# Antibody edits against a bacterial CHY-type domain-containing protein

This site on a bacterial CHY-type domain-containing protein mixes exposed leucines and alanines with histidines and charges of both signs, spread over helices and loops. An antibody must cover the nonpolar surface while giving nearby polar groups partners to replace the water they lose.

Target sequence: MSGAAEPAGGAEEPVGGAEDRGGGAADRVGGAEPVRVGDVVVHGVGVDAQTRCAHYAGPNDVLALLFRCCDRWYPCHACHAAVATHDAARWPVADGDAHALLCGRCGRTSTIDEYLGSYACARCGGAFNERCALHHDLYFE

Starting antibody variable domains: VH: EVQLVQSGAEVKKPGSSVKVSCKASGYTFTNYYIHWVRQAPGQGLEWIGEILVYISYVKYNQKFKDRATLTVDKSTSTAYMELSSLRSEDTAVYYCARAPFGWGDDELDVWGQGTLVTVSS VL: DIQMTQSPSSVSASVGDRVTITCKASQSIGNLFAWYQQKPGKSPKLLIYKGDSLQSGVPSRFSDSGSGTDFTLTISSLQPEDFATYFCQQMSVKGYTFGGGTKVEIK

The predicted pose of the binder on its target:
């Protein structure tokens, strides 16, 4: 149905293209200004007060991670790649007790083992995006 | 228009290798995963692996881990799947497909047209 | 690995029939689940993602229900263009697994 979905005259182009599912690293614009959440500062691109970012802005995308390589908090792997001048390092299996997960809802941290056990905040009980399970190997050995 | 266009059909002998290409257009290649899925004649779908394009991070189905190699060429927006030590049971249509890079949108939303690989002696 | 048991393997139906296809995961998968349609000689096409959301352009006669381990795809009133093979899929950190497929054939 070529052209049939395009509005007649004066129409604005759809954001993100018609077939682009969104969420791509280059699809959003945002500042690199760090944001304080709880007791820590979160770095990244377009970070909001609940640690959403230019790459992930859904209602449950309220998680930030401590990156062992630089001891900085980022909402996602793509945010680290955009801001940092070094490659991300993964947490070793032995470091499951590290407080490397920040809840953007309550501002408190959880251990890697607590997070991997439930994909929910161990402090306030709020759910994180359960689809994070598909990508935890980007962050943890 | 978002497209994944694959290389043409191949006929291979047992023990050889095949390298299938998948050229992406109409979207930002580095913002997506490319997955490879095969389908033997009259059979279901079997996942081979995925590559996260911007860092070339690969995960494989354990069944293919020792024989499959996934790569990308960012300059040409092309993904490749190489399968070595071919056997007759590797005869299948091989598909590439993309998935968004995101915490919640990992479904295979655009597929290539498929590449028939026939392995026969 | 998570096994996906899809049933039936085929169904014969007439235009206008209600068709139900089920998938059972060997363990709970939450919303890490999708349905695909494949017509003969064509690539698969995404129908339903996150276990309940229709892909753009998919008719509202397609719906999904279920959670955890048991999922059902329903076509409320079968149309001529719906005769195809349907696959469920799970996603996990270890990879993707598809159900064996259900061929919906004209009666």
């Amino acid at each position: 149905m070529s052209g049939a979905a395009e509005p007649a005259g004066g129409a604005e182009e759809p954001v993100g293209g018609a077939e682009d599912r969104g969420g791509g690293a280059a699809d959003r614009v945002g500042g690199a200004e760090p944001v304080r959440v709880g007791d820590v500062v979160v770095h990244g691109v377009g970070v909001d007060a609940q640690t959403r970012c230019a790459h992930y802005a859904g209602p449950n995308d309220v998680l930030a991670l401590l990156f062992r390589c630089c001891d900085r908090w980022y909402p996602c792997h793509a945010c680290h790649a955009a801001v940092a001048t070094h490659d991300a390092a993964r947490w070793p299996v032995a470091d499951g007790d590290a407080h490397a997960l920040l809840c953007g809802r309550c501002g408190r941290t959880s251990t890697i083992d607590e997070y991997l056990g439930s994909y929910a905040c161990a402090r306030c009980g709020g759910a994180f995006n359960e689809r994070c399970a598909l990508h935890h190997d980007l962050y943890f050995e | 228009e978002v497209q994944l266009v694959q290389s043409g059909a191949e006929v291979k002998k047992p023990g050889s290798s095949v390298k299938v290409s998948c050229k992406a257009s109409g979207y930002t290649f580095t913002n997506y995963y490319i997955h490879w899925v095969r389908q033997a004649p009259g059979q279901g779908l079997e996942w081979i692996g995925e590559i996260l394009v911007y860092i070339s991070y690969v995960k494989y189905n354990q069944k293919f881990k020792d024989r499959a190699t996934l790569t990308v060429d960012k300059s040409t927006s092309t993904a490749y799947m190489e399968l070595s030590s071919l056997r007759s049971e590797d005869t299948a249509v091989y598909y590439c497909a993309r998935a968004p890079f995101g915490w919640g949108d990992d479904e295979l939303d655009v597929w290539g047209q498929g590449t028939l690989v026939t392995v026969s002696s | 690995d998570i096994q996906m048991t899809q049933s039936p393997s085929s169904v014969s139906a007439s235009v206008g029939d209600r068709v139900t296809i089920t998938c059972k995961a060997s363990q709970s998968i939450g919303n890490l689940f999708a349905w695909y349609q494949q017509k003969p000689g064509k690539s698969p096409k995404l129908l339903i993602y996150k276990g309940d959301s229709l892909q753009s352009g998919v008719p509202s006669r397609f719906s999904d229900s279920g959670s955890g381990t048991d999922f059902t795809l329903t076509i409320s009133s079968l149309q001529p263009e719906d005769f195809a093979t349907y696959f469920c899929q799970q996603m996990s950190v270890k990879g993707y697994t598809f159900g064996g497929g259900t061929k919906v054939e004209i009666k």

All structures and binding effects here come from computation rather than measurement. Numbering is sequential along each chain, and the starting antibody serves as the current lead until displaced.

## Heavy-chain p.Tyr33Lys

In CDR-H1, p.Tyr33Lys is computed to be strongly unfavorable. The tyrosine lies against target His135 and hydrogen-bonds to it, whereas the lysine design has no reliable pose. A flexible cation probably cannot replace both the ring and its hydroxyl.

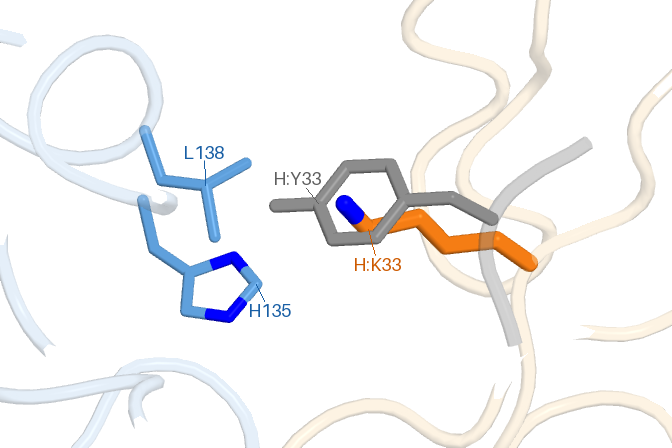
Heavy-chain p.Tyr33Lys, with the old side chain gray, the new one orange, and target His135 and Leu138 blue. Dashes in these pictures mark polar contacts in a single prediction; some don't hold up in repeat predictions, and the text doesn't count them.

## Heavy-chain p.Asn31Val and p.Asp109Tyr

Pairing p.Asn31Val in CDR-H1 with p.Asp109Tyr in CDR-H3 is computed to be highly unfavorable. In the current lead, the asparagine rests on target Ala25 and Ala26, and the aspartate grazes target Arg21. The edited antibody cannot be placed confidently, and neither edit can be blamed alone.

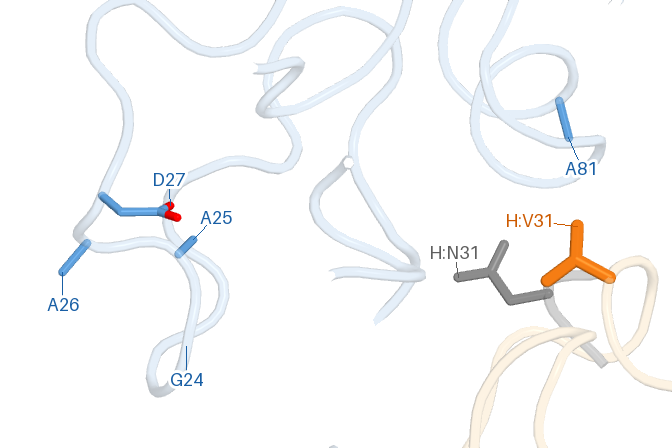
Heavy-chain p.Asn31Val with target Ala25, Ala26 and Asp27.

## Heavy-chain p.Tyr32His

The computed effect of p.Tyr32His in CDR-H1 is neutral, so tyrosine stays. Its hydrogen bonds to target Asp20 and the Arg21 backbone disappear, and histidine finds no lasting partner in the shifted pose. Those bonds apparently contribute little.

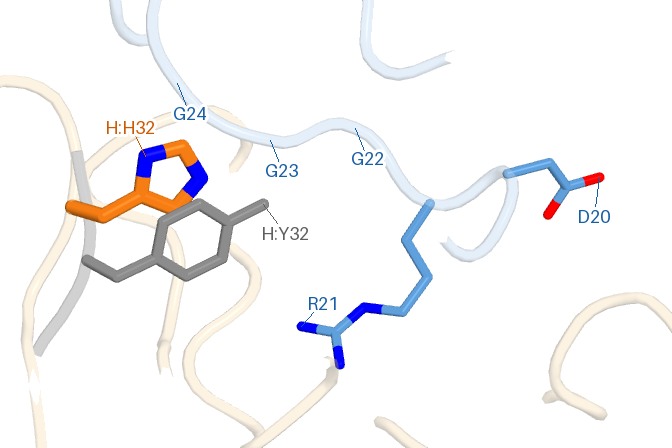
Heavy-chain p.Tyr32His with target Asp20 through Gly24.

## Heavy-chain p.Glu107Gln

The CDR-H3 edit p.Glu107Gln is computed to be sharply unfavorable. Glutamate forms a salt bridge with target Arg131; with glutamine, no dependable pose emerges. Because these side chains are similar in size, the lost charge is the likely cause.

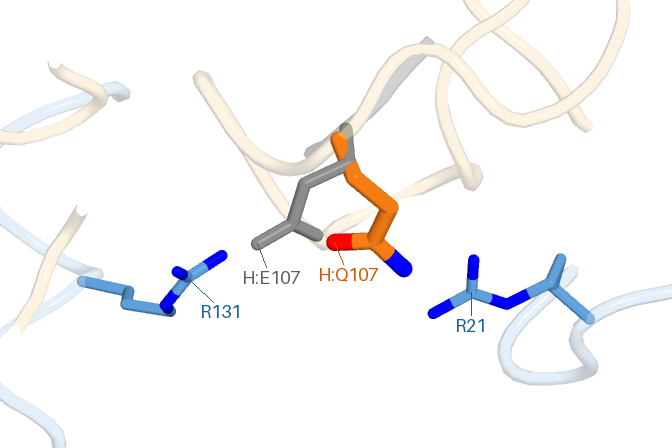
Heavy-chain p.Glu107Gln laid onto the earlier design's pose, with target Arg21 and Arg131.

## Heavy-chain p.Tyr57His and light-chain p.Val93Pro

Together, heavy-chain p.Tyr57His and light-chain p.Val93Pro are computed to be favorable, and this design becomes the current lead. In CDR-H2, histidine preserves tyrosine's hydrogen bond to target Asp137 and its packing against Asp137 and Leu138. In CDR-L3, proline meets target Ala133, whereas valine meets His136 and Asp137.

As the pose adjusts, heavy-chain Asp106 gains a salt bridge to target Arg131 and heavy-chain Trp103 hydrogen-bonds to the target Gly22 backbone, while light-chain Asn31 loses its bond to target Glu130. The added charge pairing may help, but the edits' shares cannot be separated.

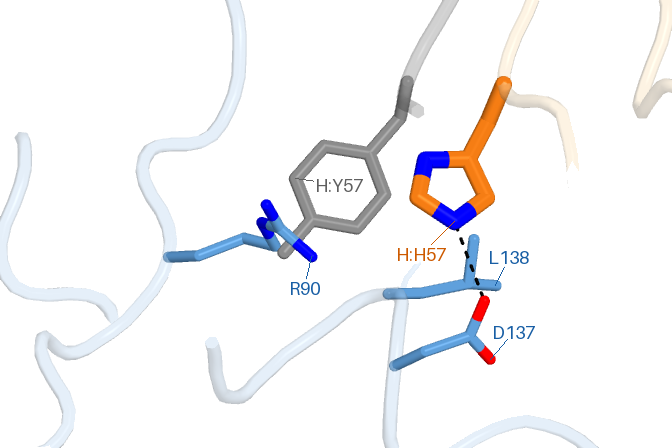
Heavy-chain p.Tyr57His with target Arg90, Asp137 and Leu138.

## Heavy-chain p.Trp103Tyr

In CDR-H3, p.Trp103Tyr is computed to be neutral and is not kept. Tyrosine loses the hydrogen bond to target Gly22 and trades packing on target Arg28 for Arg21 and His55. Heavy-chain Arg98 gains a bond to the target Glu19 backbone. The main-chain hydrogen bond with target His55 survives, which may explain the tolerance.

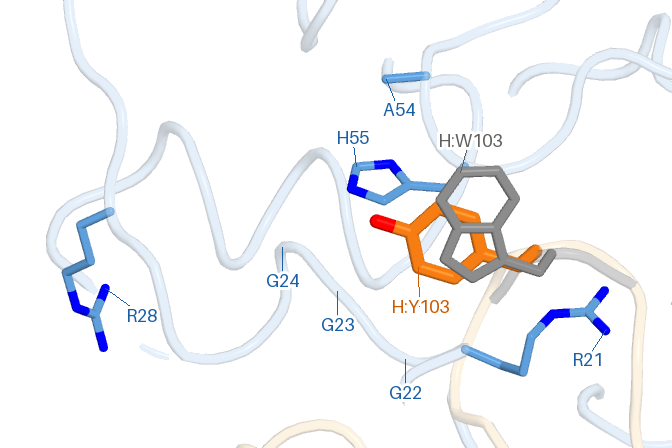
Heavy-chain p.Trp103Tyr with target Arg21, Gly22, Arg28 and His55.

## Heavy-chain p.Leu52Met

The design with p.Leu52Met in CDR-H2 is computed to be very unfavorable. Leucine sits against target Leu138, but methionine leaves the complex without a trustworthy pose. Both are hydrophobic, so this contact seems to depend on shape.

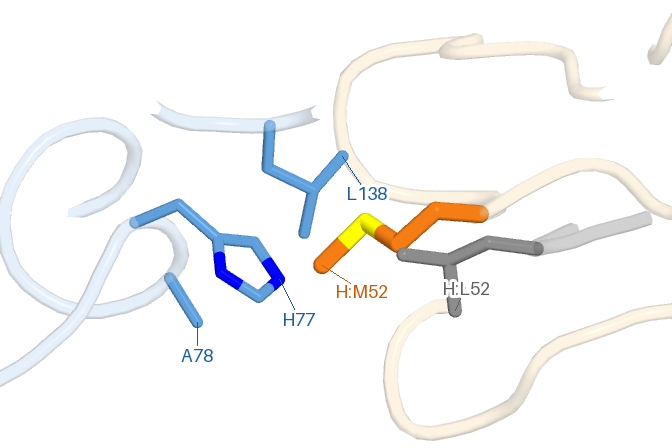
Heavy-chain p.Leu52Met with target His77, Ala78 and Leu138.

## Heavy-chain p.Tyr32Val and p.Phe101Tyr

Combining p.Tyr32Val and p.Phe101Tyr makes little computed difference, and the current lead stands. Valine gives up only faint contacts with target Asp20 through Gly22. The CDR-H3 ring leaves target His135 and Leu138 for His55, Tyr56 and Cys76, and hydrogen-bonds to the target backbone at His77 and Ala78. Losses in the altered pose, including a salt bridge from heavy-chain Asp105 to target Arg21, may offset these gains.

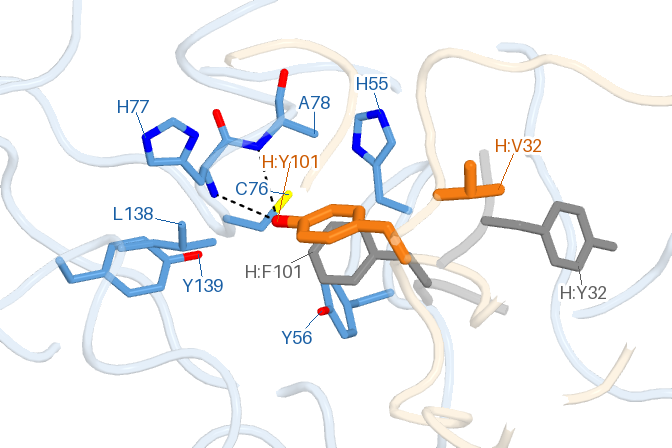
Heavy-chain p.Phe101Tyr and p.Tyr32Val with target Tyr56, His77, Ala78 and Leu138.

## Heavy-chain p.Ile55Ala

Computed to be favorable, p.Ile55Ala in CDR-H2 enters the current lead. Isoleucine presses on target His77, which alanine only brushes. Heavy-chain Tyr54 gains packing and a hydrogen bond at target Ala78, and heavy-chain Phe101 reaches target Tyr56, although heavy-chain Trp103 loses its bond to target Gly22. Less bulk may let nearby rings settle more closely.

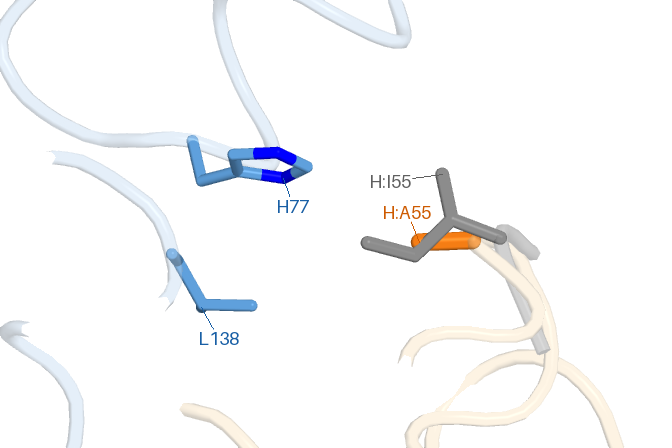
Heavy-chain p.Ile55Ala with target His77 and Leu138.

## Heavy-chain p.Tyr54Pro

Next door, p.Tyr54Pro is computed to be strongly unfavorable. Tyrosine covers target His77, Ala78 and Ala81, hydrogen-bonding to His77 and the Ala78 backbone. In the shifted pose, proline merely skims target Ala81. Losing the ring and hydroxyl probably matters, and proline may also distort the loop.

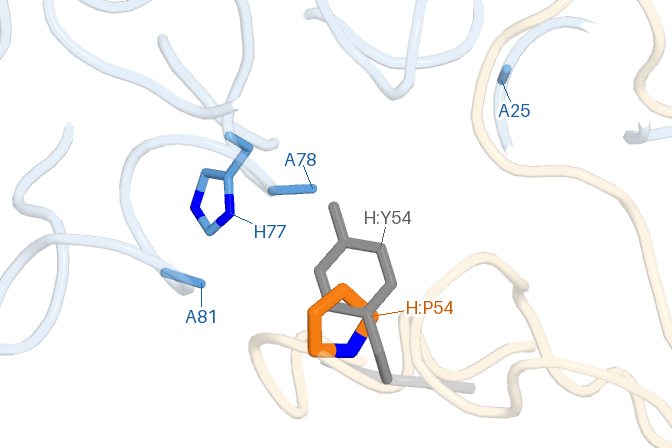
Heavy-chain p.Tyr54Pro with target His77, Ala78 and Ala81.

## Heavy-chain p.Trp103Arg

With p.Trp103Arg, the computed result is essentially unchanged, so tryptophan remains. The antibody repositions, and packing on target Pro14 and His55 gives way to packing on Gly22 and Gly23, with a hydrogen bond to the Gly22 backbone. The main-chain bond to target His55 again persists, suggesting that side-chain identity is secondary here.

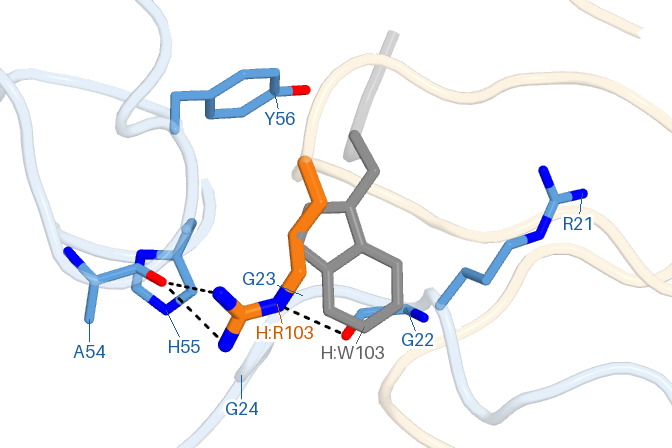
Heavy-chain p.Trp103Arg with target Gly22, Gly23 and His55.

## Heavy-chain p.Leu52Ile

The edit p.Leu52Ile is computed to be unfavorable by a wide margin. Isoleucine still meets target Leu138, but the pose moves. Heavy-chain Phe101 leaves target Leu138, heavy-chain Trp103 loses its bond to target His55, and heavy-chain Asp106 exchanges its salt bridge with target Arg131 for packing on His135. Branching nearer the backbone may disturb the surrounding fit; as with methionine, hydrophobicity alone appears insufficient.

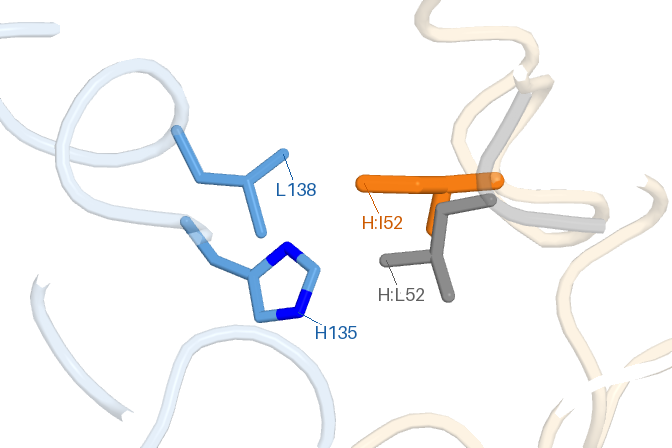
Heavy-chain p.Leu52Ile with target His135 and Leu138.

## Heavy-chain p.Trp103Tyr and light-chain p.Lys50Tyr

Heavy-chain p.Trp103Tyr with light-chain p.Lys50Tyr is computed to be neutral, and neither is retained. The CDR-H3 tyrosine keeps the main-chain bond to target His55 but lacks tryptophan's packing. The CDR-L2 tyrosine leans on target Arg131, which lysine scarcely reaches. With the pose shifted, light-chain Asn31 trades a hydrogen bond to target Arg131 for one to Glu130. These exchanges plausibly cancel.

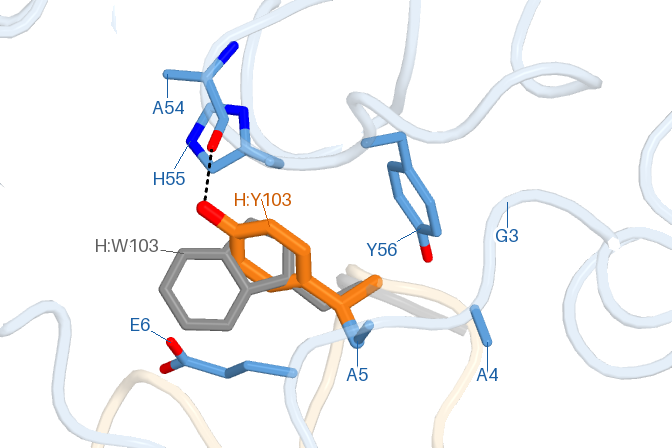
Heavy-chain p.Trp103Tyr with target Ala54, His55 and Tyr56.

## Heavy-chain p.Asp105Gly

In CDR-H3, p.Asp105Gly is computed to be favorable and is carried forward. Aspartate makes only glancing contact with target Arg21 and Arg131, and glycine just with the latter. In the new pose, heavy-chain Trp103 settles against target Tyr56 and Gly58, while heavy-chain Phe101 leaves target Leu138 and heavy-chain Gly104 loses its bond to target Arg131. Glycine's backbone freedom may allow a better loop shape.

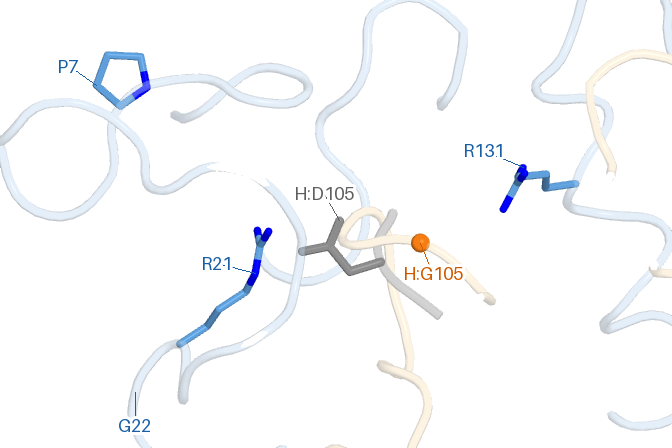
Heavy-chain p.Asp105Gly with target Arg21 and Arg131.

## Heavy-chain p.Pro100Leu

The p.Pro100Leu design is computed to be favorable and becomes the current lead. Proline hardly reaches target Gly17, and leucine has no stable target contact, so direct contacts do not explain the result. Releasing proline's constraint may reshape CDR-H3: heavy-chain Phe101 now lies against target His135 and Leu138, and the heavy-chain Gly105 backbone hydrogen-bonds to target Arg131.

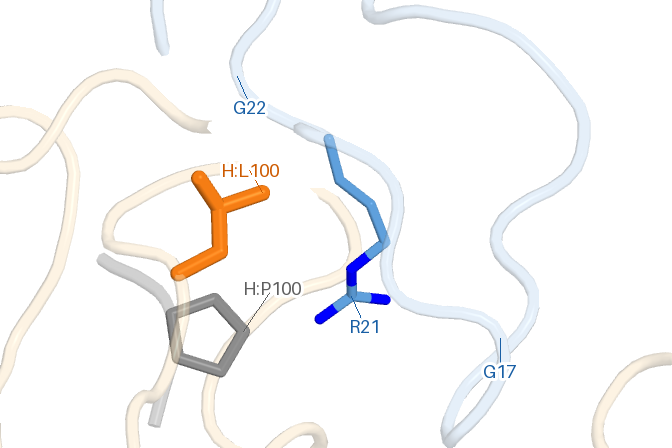
Heavy-chain p.Pro100Leu with target Gly17, Arg21 and Gly22.

## Light-chain p.Ser56Glu

In CDR-L2, p.Ser56Glu is computed to be neutral and is left out. The pose shifts, but neither serine nor glutamate engages the target consistently.

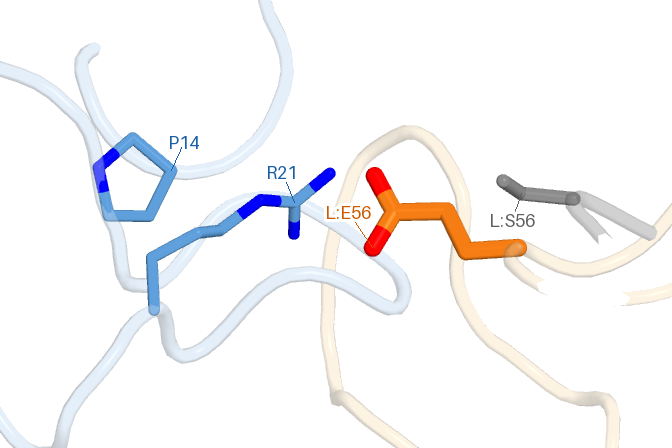
Light-chain p.Ser56Glu with target Pro14 and Arg21.

## The resulting design and what the predictions favor

The best design carries heavy-chain p.Ile55Ala, p.Tyr57His, p.Pro100Leu and p.Asp105Gly with light-chain p.Val93Pro. It is computed to be far more favorable than the start, with a confidently modelled interface.

Final sequence: VH: EVQLVQSGAEVKKPGSSVKVSCKASGYTFTNYYIHWVRQAPGQGLEWIGEILVYASHVKYNQKFKDRATLTVDKSTSTAYMELSSLRSEDTAVYYCARALFGWGGDELDVWGQGTLVTVSS VL: DIQMTQSPSSVSASVGDRVTITCKASQSIGNLFAWYQQKPGKSPKLLIYKGDSLQSGVPSRFSDSGSGTDFTLTISSLQPEDFATYFCQQMSPKGYTFGGGTKVEIK

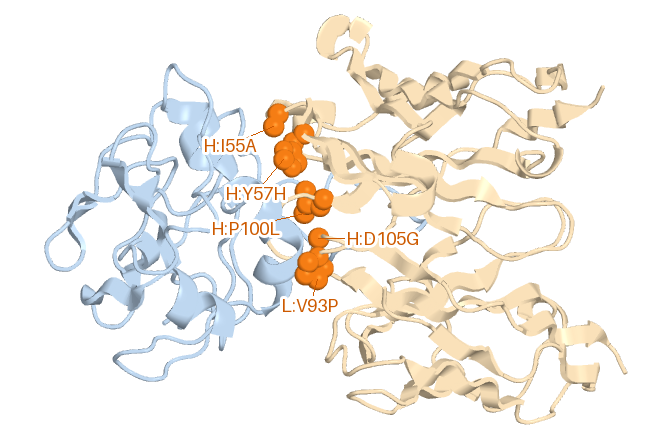
The final complex, with the target pale blue, the antibody pale orange, and side chains that differ from the start as orange spheres.

The predictions favor hydroxyl-bearing rings against the target's histidines: heavy-chain Tyr33 at His135 and heavy-chain Tyr54 at His77. Target Leu138 is best served by the particular shape of heavy-chain Leu52, with heavy-chain Phe101 alongside. Charges are paired, with heavy-chain Asp106 and Glu107 at target Arg131, and heavy-chain Lys59 at target Asp137, which also hydrogen-bonds to heavy-chain His57. Nonpolar light-chain Leu32, Met91 and Pro93 cover target Ala133 and Leu134.

Around this core, the predictions favor a small side chain at heavy-chain position 55, glycine at 105 and leucine over proline at 100, while 103 tolerates several large residues. They argue against lysine at heavy-chain position 33, proline at 54, removing the charge at 107, and even conservative replacement of leucine at 52.